# Nanobody variants against bacterial small ribosomal subunit protein bS20

Target, bS20: MANTRSAMKRIKQNEKRRLRNRAARSTIRSALKTARTAAAEKSPQSKEVVLEAIRVLDRAVSRGIIHRNTAARKKSALARSVPR

Starting nanobody (numbered sequentially, not by an antibody scheme): EVQLVESGGGVVQPGGSLRLSCAASGFTLGIYGMYWYRQAAGIERELIASIEADGDTYYVDSVKGRFTISRDNSENTMYLQMNSLRAEDTGLYYCAKPSERDIFPVNPYNLNSLVWGQGTLVTVSS

A model of the two together, with the target as the first chain:
């Protein structure tokens, strides 16, 4: 039954998409947490870690994972957390 | 430059233990999911353990309960503790991270989307 096999294939594709989106949000949360922690501890590398997290946010916007306004707010907060 | 350097491989008897290290440079380890793979002779690299960016872990059935993945963000290093080693655990062990261009989506089963270390050899033999 070709339709049954096609339906199973579509279920697997939906599951793969759901897993990708969950992993993507996990990456964003971890980037934010890691950067905030480095800034709060005044780590010598905090500026580089914050810039790395900002690049992650920019990529998430370009890939349609988060809205640009959401990313802009988060980037602004991160930029304020470290010295110029 | 992004680099991953595995160490801690060696020769060990069945039932023994080894701790592998994956020292990272050029990126912040805590931002990404990180992965361990092994490659037996004549076989493709297989994912055996992962630690996701949020700290959630995954193990294949053949290593579950024996291997533990962990990371130390202050040392920018990931570890694989391997206990109760068996002959079938023999192989090259690699750590990997997603390429910065391929983090949306991250796919640890697409080996071309990852940045690799050089590997460390584990031999389990009597």
């Amino acid at each position: 039954m070709a339709n049954t096999r096609s339906a199973m294939k579509r279920i697997k594709q939906n599951e793969k998409r759901r897993l990708r989106n969950r992993a993507a949000r996990s990456t964003i949360r971890s980037a934010l947490k890691t950067a905030r922690t480095a800034a709060a501890e005044k780590s010598p590398q905090s500026k580089e870690v914050v810039l790395e997290a900002i690049r992650v946010l920019d990529r998430a916007v370009s890939r349609g994972i988060i809205h640009r306004n959401t990313a802009a707010r988060k980037k602004s907060a991160l930029a304020r957390s470290v010295p110029r | 430059e992004v680099q991953l350097v595995e160490s801690g491989g060696g020769v060990v008897q069945p039932g023994g233990s080894l701790r592998l290290s994956c020292a990272a440079s050029g990126f912040t380890l805590g931002i990404y999911g990180m992965y361990w793979y092994r490659q037996a002779a004549g076989i493709e690299r297989e994912l055996i353990a992962s630690i996701e960016a949020d700290g959630d872990t995954y193990y294949v059935d053949s290593v579950k309960g024996r291997f533990t993945i962990s990371r130390d963000n202050s040392e920018n290093t990931m570890y694989l503790q391997m206990n109760s080693l068996r002959a079938e655990d023999t192989g090259l062990y690699y750590c990997a991270k997603p390429s910065e261009r391929d983090i949306f989506p991250v796919n640890p089963y697409n080996l071309n989307s990852l940045v690799w270390g050089q590997g460390t050899l584990v031999t389990v033999s009597s």

All structures and binding outcomes below were predicted from computer-built models of the interface, and none was measured.

## Trial 1: G30->I + D54->F

Binder G30 in CDR1 made a backbone hydrogen bond to target T34, while D54 in CDR2 lay against target S26 and hydrogen-bonded to it. The variant was likely a far poorer binder than the parent sequence, and was dropped. It had no reliable docking position. Bulkier side chains may have crowded the target helix, though neither edit could be blamed alone.

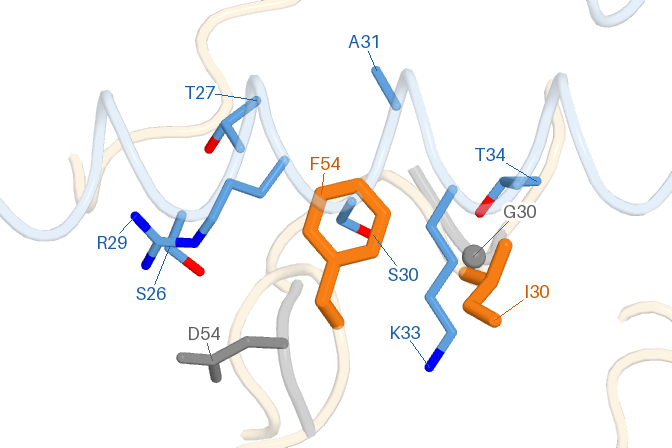
G30->I + D54->F laid onto the parent's pose near target S26, S30 and T34, with old side chains gray, new ones orange and target residues blue. Dashes in these pictures mark polar contacts in a single prediction; the text follows the consensus of the predictions, so the two can differ.

## Trial 2: F104->Y

Binder F104 in CDR3 nestled among target A24, T27, I28, V56, R59, A60, R63 and I65. The F104->Y complex was predicted to bind far less tightly than the parent's, so F104 stayed. Tyrosine could not be placed with confidence. It adds only a hydroxyl, which suggested that this largely nonpolar pocket lacked either room or a hydrogen-bond partner for one.

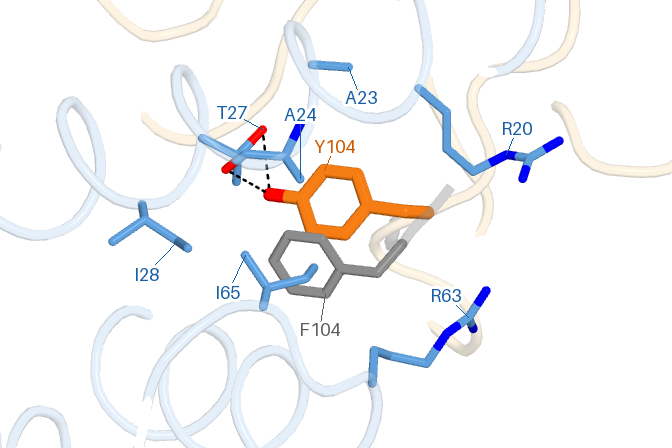
F104->Y beside target A24, T27, I28, R63 and I65.

## Trial 3: F27->Y + F104->V

Binder F27 in CDR1 only grazed target E52, whereas F104 filled the pocket. Predicted affinity worsened sharply, and both edits were discarded. No dependable binding geometry emerged. Valine was probably too short to replace the ring, although F27->Y may also have contributed.

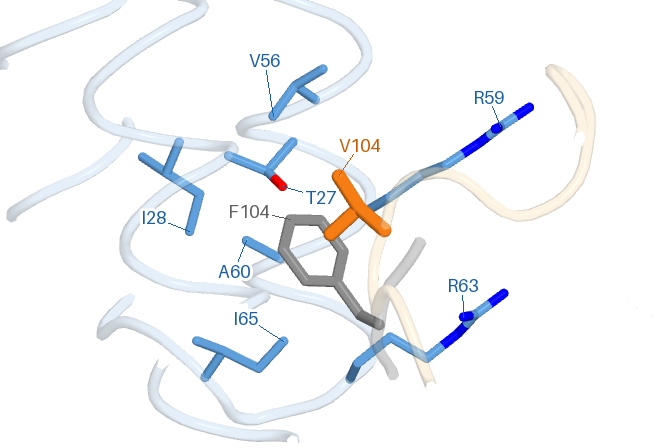
F104->V among target I28, V56, A60 and I65.

## Trial 4: E100->K

Binder E100 in CDR3 formed a salt bridge with target R55. Lysine here likely made a much poorer binder than the parent sequence and was rejected. Its contacts were uncertain, but reversing the charge plausibly turned attraction to an arginine-rich surface into repulsion.

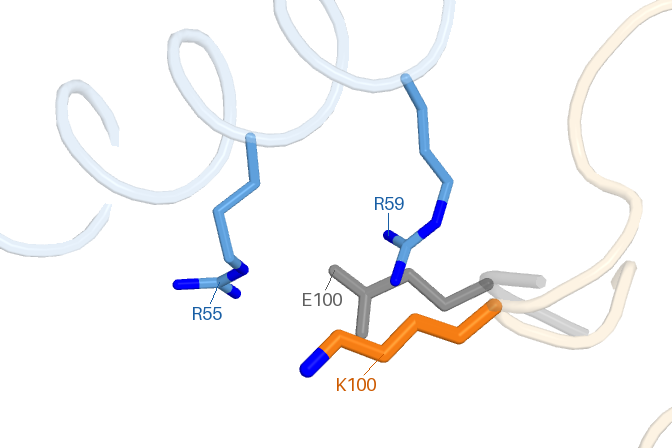
E100->K laid onto the parent's pose near target R55 and R59.

## Trial 5: E100->Y

The same binder glutamate, paired with target R55, was exchanged for a neutral aromatic residue. The variant was modelled to bind less tightly than the parent sequence, so E100 remained. Again the docking was unreliable. The smaller penalty than with lysine was consistent with losing a salt bridge without adding repulsion.

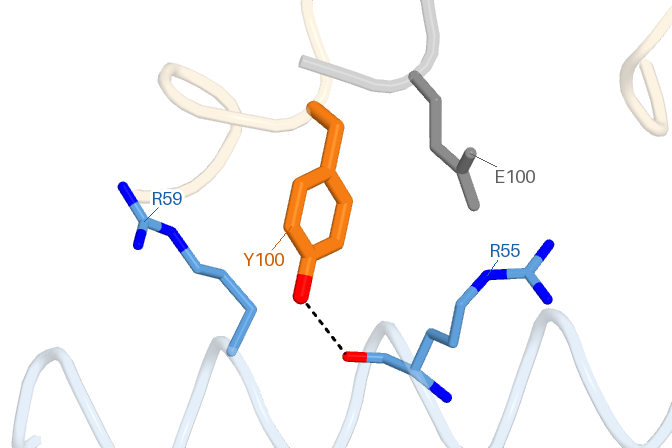
E100->Y beside target R55 and R59.

## Trial 6: R101->K

Binder R101 in CDR3 hydrogen-bonded through its backbone to target R63. Predicted affinity was roughly maintained, and the parent sequence was retained. K101 made the same bond, presumably because a main-chain contact could survive a swap between two long, positive side chains.

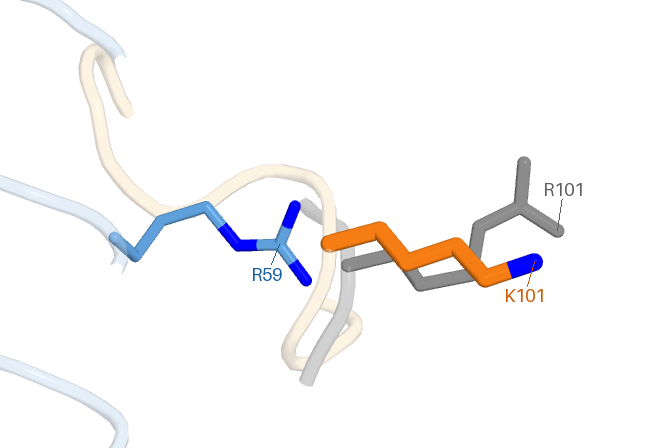
R101->K near target R59.

## Trial 7: D54->R

Binder D54 rested on target S26 and shared a hydrogen bond with it. D54->R likely gave a poorer binder than the parent sequence and was not kept. The variant found no convincing placement. A positive side chain may have been unwelcome so close to target R29.

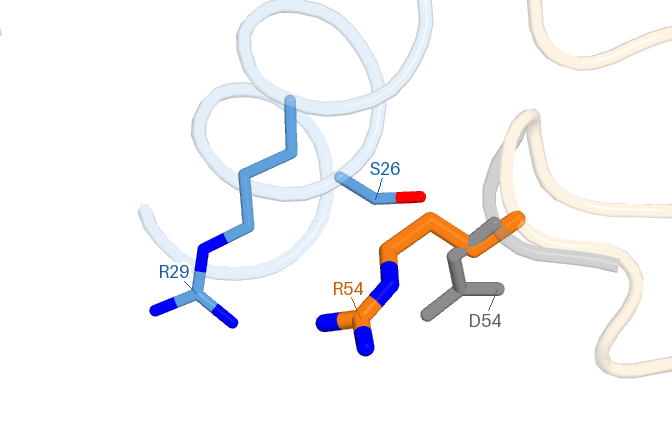
D54->R beside target S26 and R29.

## Trial 8: T28->N + R101->W

Binder T28 in CDR1 touched target V49 and hydrogen-bonded to target E52 through both backbone and side chain. Binder R101 held target R63 through a backbone bond. The variant was predicted to bind far less tightly than the parent sequence and was discarded. Its contacts could not be assigned. Asparagine may have suited the nonpolar V49 poorly, or tryptophan may have disturbed CDR3.

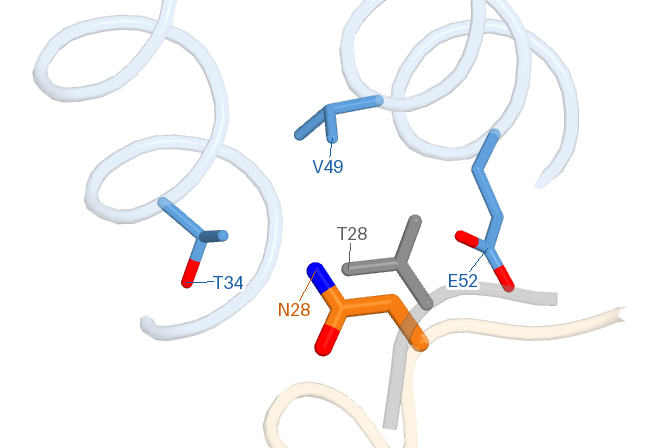
T28->N near target T34, V49 and E52.

## Trial 9: V106->P

Binder V106 in CDR3 made only glancing contact with target R20. Predicted affinity improved, and the variant became the parent sequence. P106 settled against target A23. Besides supplying this small nonpolar contact, proline restricts the backbone and may have steadied the loop carrying binder F104.

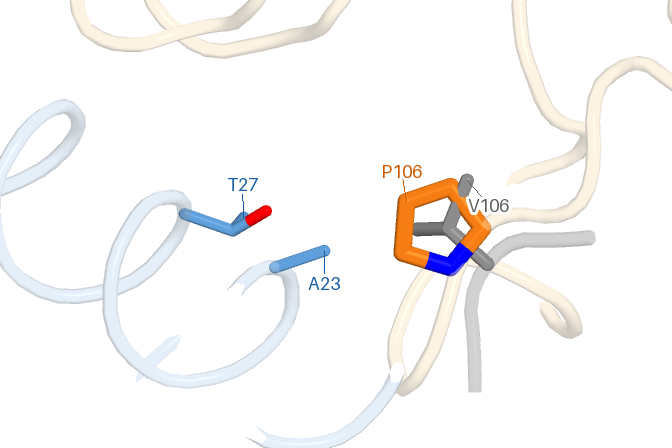
V106->P beside target A23 and T27.

## Trial 10: T57->I + Y58->K

Neither T57 nor Y58, in the binder's CDR2, had a lasting contact with the target. The pair of edits likely made a better binder than the parent sequence, and both were carried forward.

The new residues made no consistent contact either. Elsewhere, binder I103 gained packing and a backbone hydrogen bond with target T27, and binder E100 came near the like-charged target E52. Binder A53 lost its backbone bond to target S30, and P106 left target A23. These mixed changes did not clearly explain the gain.

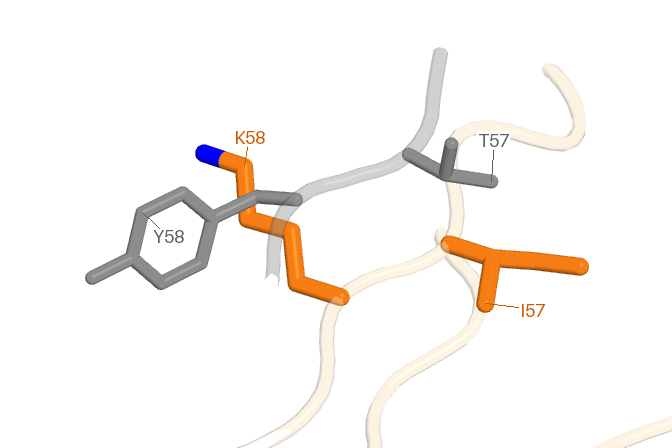
T57->I + Y58->K, with no target residue close enough to be drawn.

## Trial 11: A53->N + I103->L

Binder A53 in CDR2 brushed target S30. I103 in CDR3 leaned on target T27 and V56, with a backbone bond to T27. The variant was expected to bind about as tightly as the parent sequence and was not adopted.

N53 packed against target S30 and hydrogen-bonded to the backbone of T27, while L103 only skimmed T27 and V56. Binder I31 lost contact with target A31, as did F104 with target T27. Gains in CDR2 may have offset these losses.

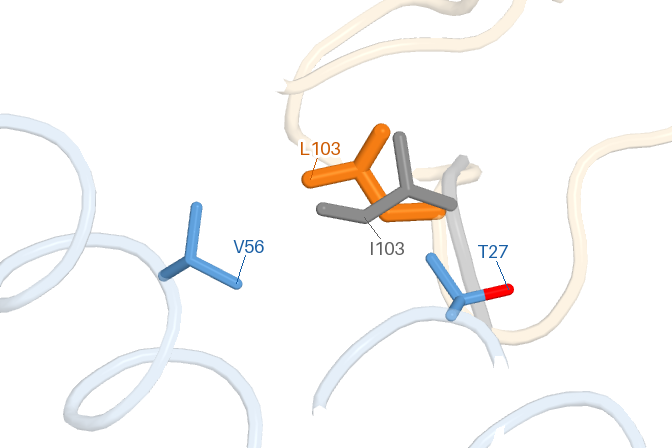
I103->L beside target T27 and V56.

## Trial 12: K58->Y + P105->N

Binder K58, with no persistent target contact, reverted to tyrosine, while P105 in CDR3 had rested against target R20 and A23. Computed affinity improved, making this the new parent sequence.

Y58 still had no stable contact, N105 kept target R20, and the binder shifted. The backbones of binder G30, I31 and A53 now hydrogen-bonded to target S30. Binder G30 released target T34, I103 left target V56, and E100 moved away from target E52. The new bonds and reduced repulsion could explain the gain, but neither edit was tested alone.

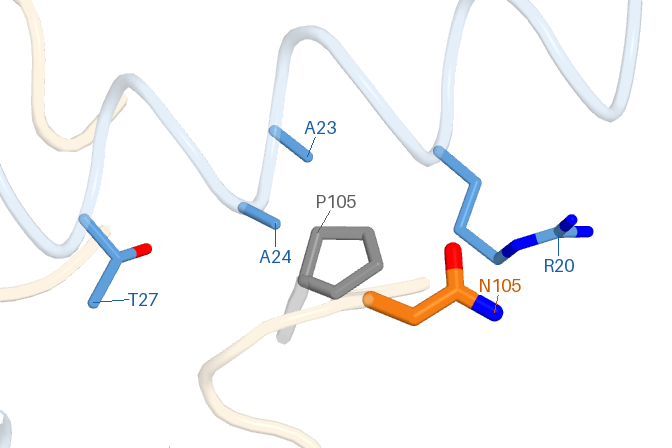
P105->N near target R20, A23, A24 and T27.

## Trial 13: F27->R + Y32->E

In the binder's CDR1, F27 scarcely reached target E52, while Y32 both packed against it and hydrogen-bonded to it. The result was likely a far poorer binder than the parent sequence and was rejected. No trustworthy complex emerged. Y32->E probably set one carboxylate against another, though losing F27 could also have unsettled the loop.

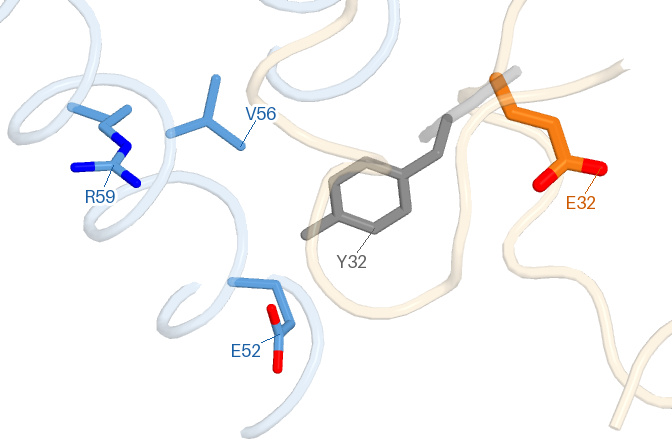
Y32->E near target E52, V56 and R59.

## Trial 14: N105->R

Binder N105 lay against target R20. The N105->R variant was predicted to bind about as tightly as the parent sequence, which stayed in place. R105 preserved that contact, although binder P106 lost its own with target A23. The position seemed tolerant, perhaps because a flexible side chain could point its charge away from R20.

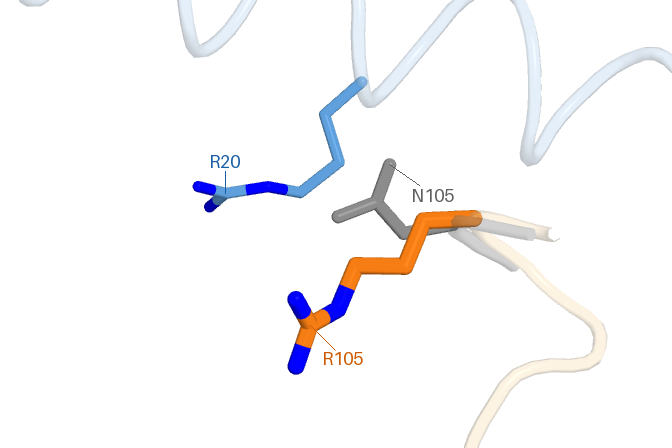
N105->R beside target R20.

## Trial 15: T28->M + D54->L

Binder T28 touched target V49 and hydrogen-bonded to E52, while binder D54 now simply rested on target S26. Predicted affinity was about maintained, and neither edit was taken forward.

M28 lost the side-chain hydrogen bond, kept the backbone one and spread across target E48, V49 and E52. L54 covered target S26, R29 and S30. Binder G30 and S74 gained backbone bonds to target T34 and Q45, respectively, and P106 left target A23. Broader packing may have compensated for the lost interactions.

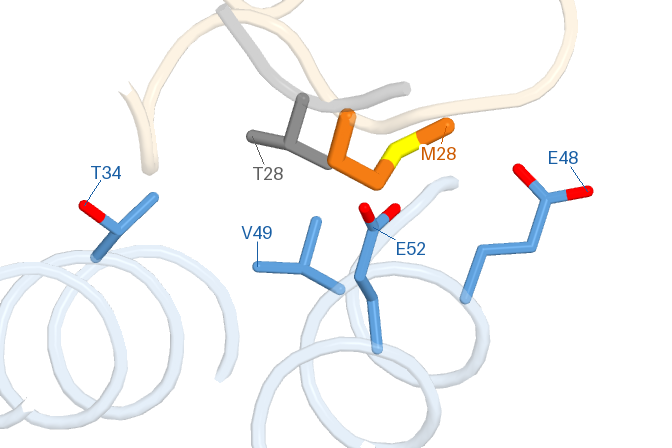
T28->M near target T34, E48, V49 and E52.

## Trial 16: I31->V

Binder I31 in CDR1 sat against target A31, T34 and E52, with a backbone bond to S30. Valine likely made a far poorer binder than the parent sequence, so I31 stayed.

V31 touched the same neighbours but lost the S30 bond, and binder T28 lost its backbone bond to target E52. Binder G30 and E100 gained backbone bonds to target T34 and R63, respectively. The shorter side chain may have seated CDR1 less well, though the contacts hardly explained so large a penalty.

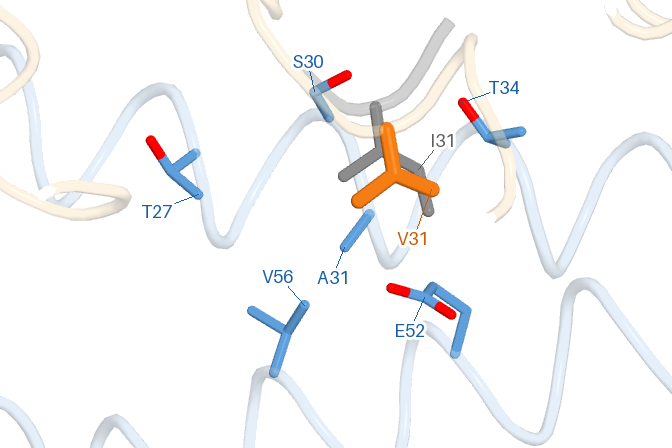
I31->V among target S30, A31, T34 and E52.

## Trial 17: A53->N + F104->T

Binder A53 touched target S26 and made a backbone bond to S30. F104 occupied its pocket and shared a backbone-to-backbone hydrogen bond with target A24. The variant was modelled to bind far less tightly than the parent sequence and was dropped.

T104 reached only target R59 and A60, while N53 hydrogen-bonded to target S26, S30 and the T27 backbone. The binder shifted, bringing its G30, E52 and Y58 to target T34, A23 and E15, respectively. Binder G30 and I31 lost their bonds to target S30, as did Y32 to target E52. Since A53->N had been tolerated alongside I103->L, the underfilled pocket was the likelier cause.

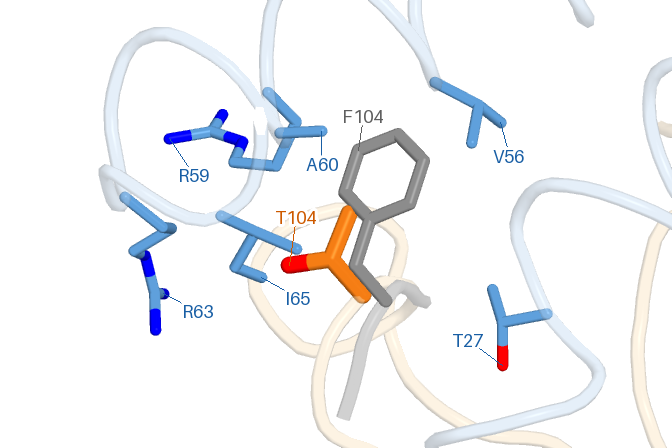
F104->T, with the old binder laid onto the new pose, near target V56, R59, A60 and I65.

## The overall best design and what bS20 favors

The best design came from trial 12 and carried T57->I + P105->N + V106->P. It was predicted to bind far better than the start, with a confidently modelled interface.

Final nanobody: EVQLVESGGGVVQPGGSLRLSCAASGFTLGIYGMYWYRQAAGIERELIASIEADGDIYYVDSVKGRFTISRDNSENTMYLQMNSLRAEDTGLYYCAKPSERDIFNPNPYNLNSLVWGQGTLVTVSS

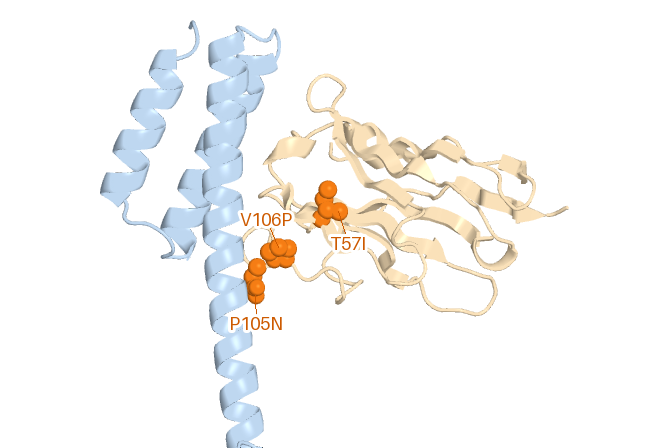
The whole final complex, with the target pale blue, the binder pale orange and side chains that differ from the start as orange spheres.

On this mostly helical site, the predictions favored phenylalanine at binder position 104, in the pocket lined by target I28, V56, A60 and I65. They also favored glutamate at binder 100, which paired with target R55 at first and R59 in the end, and proline at 106 beside target A23. In CDR1 they preferred isoleucine at 31 and, on evidence from a paired edit, tyrosine at 32 facing target E52. The best design kept small residues at binder 30 and 53, their backbones bonded to target S30.

There was more latitude for lysine at binder 101, arginine at 105, and methionine at 28 together with leucine at 54. The predictions argued against adding a hydroxyl at 104, shortening I31, removing the negative charge at 100 or putting arginine at 54. Variants with a small residue at 104, an acid at 32 or a bulky residue at 30 also fared badly, although each carried a second edit.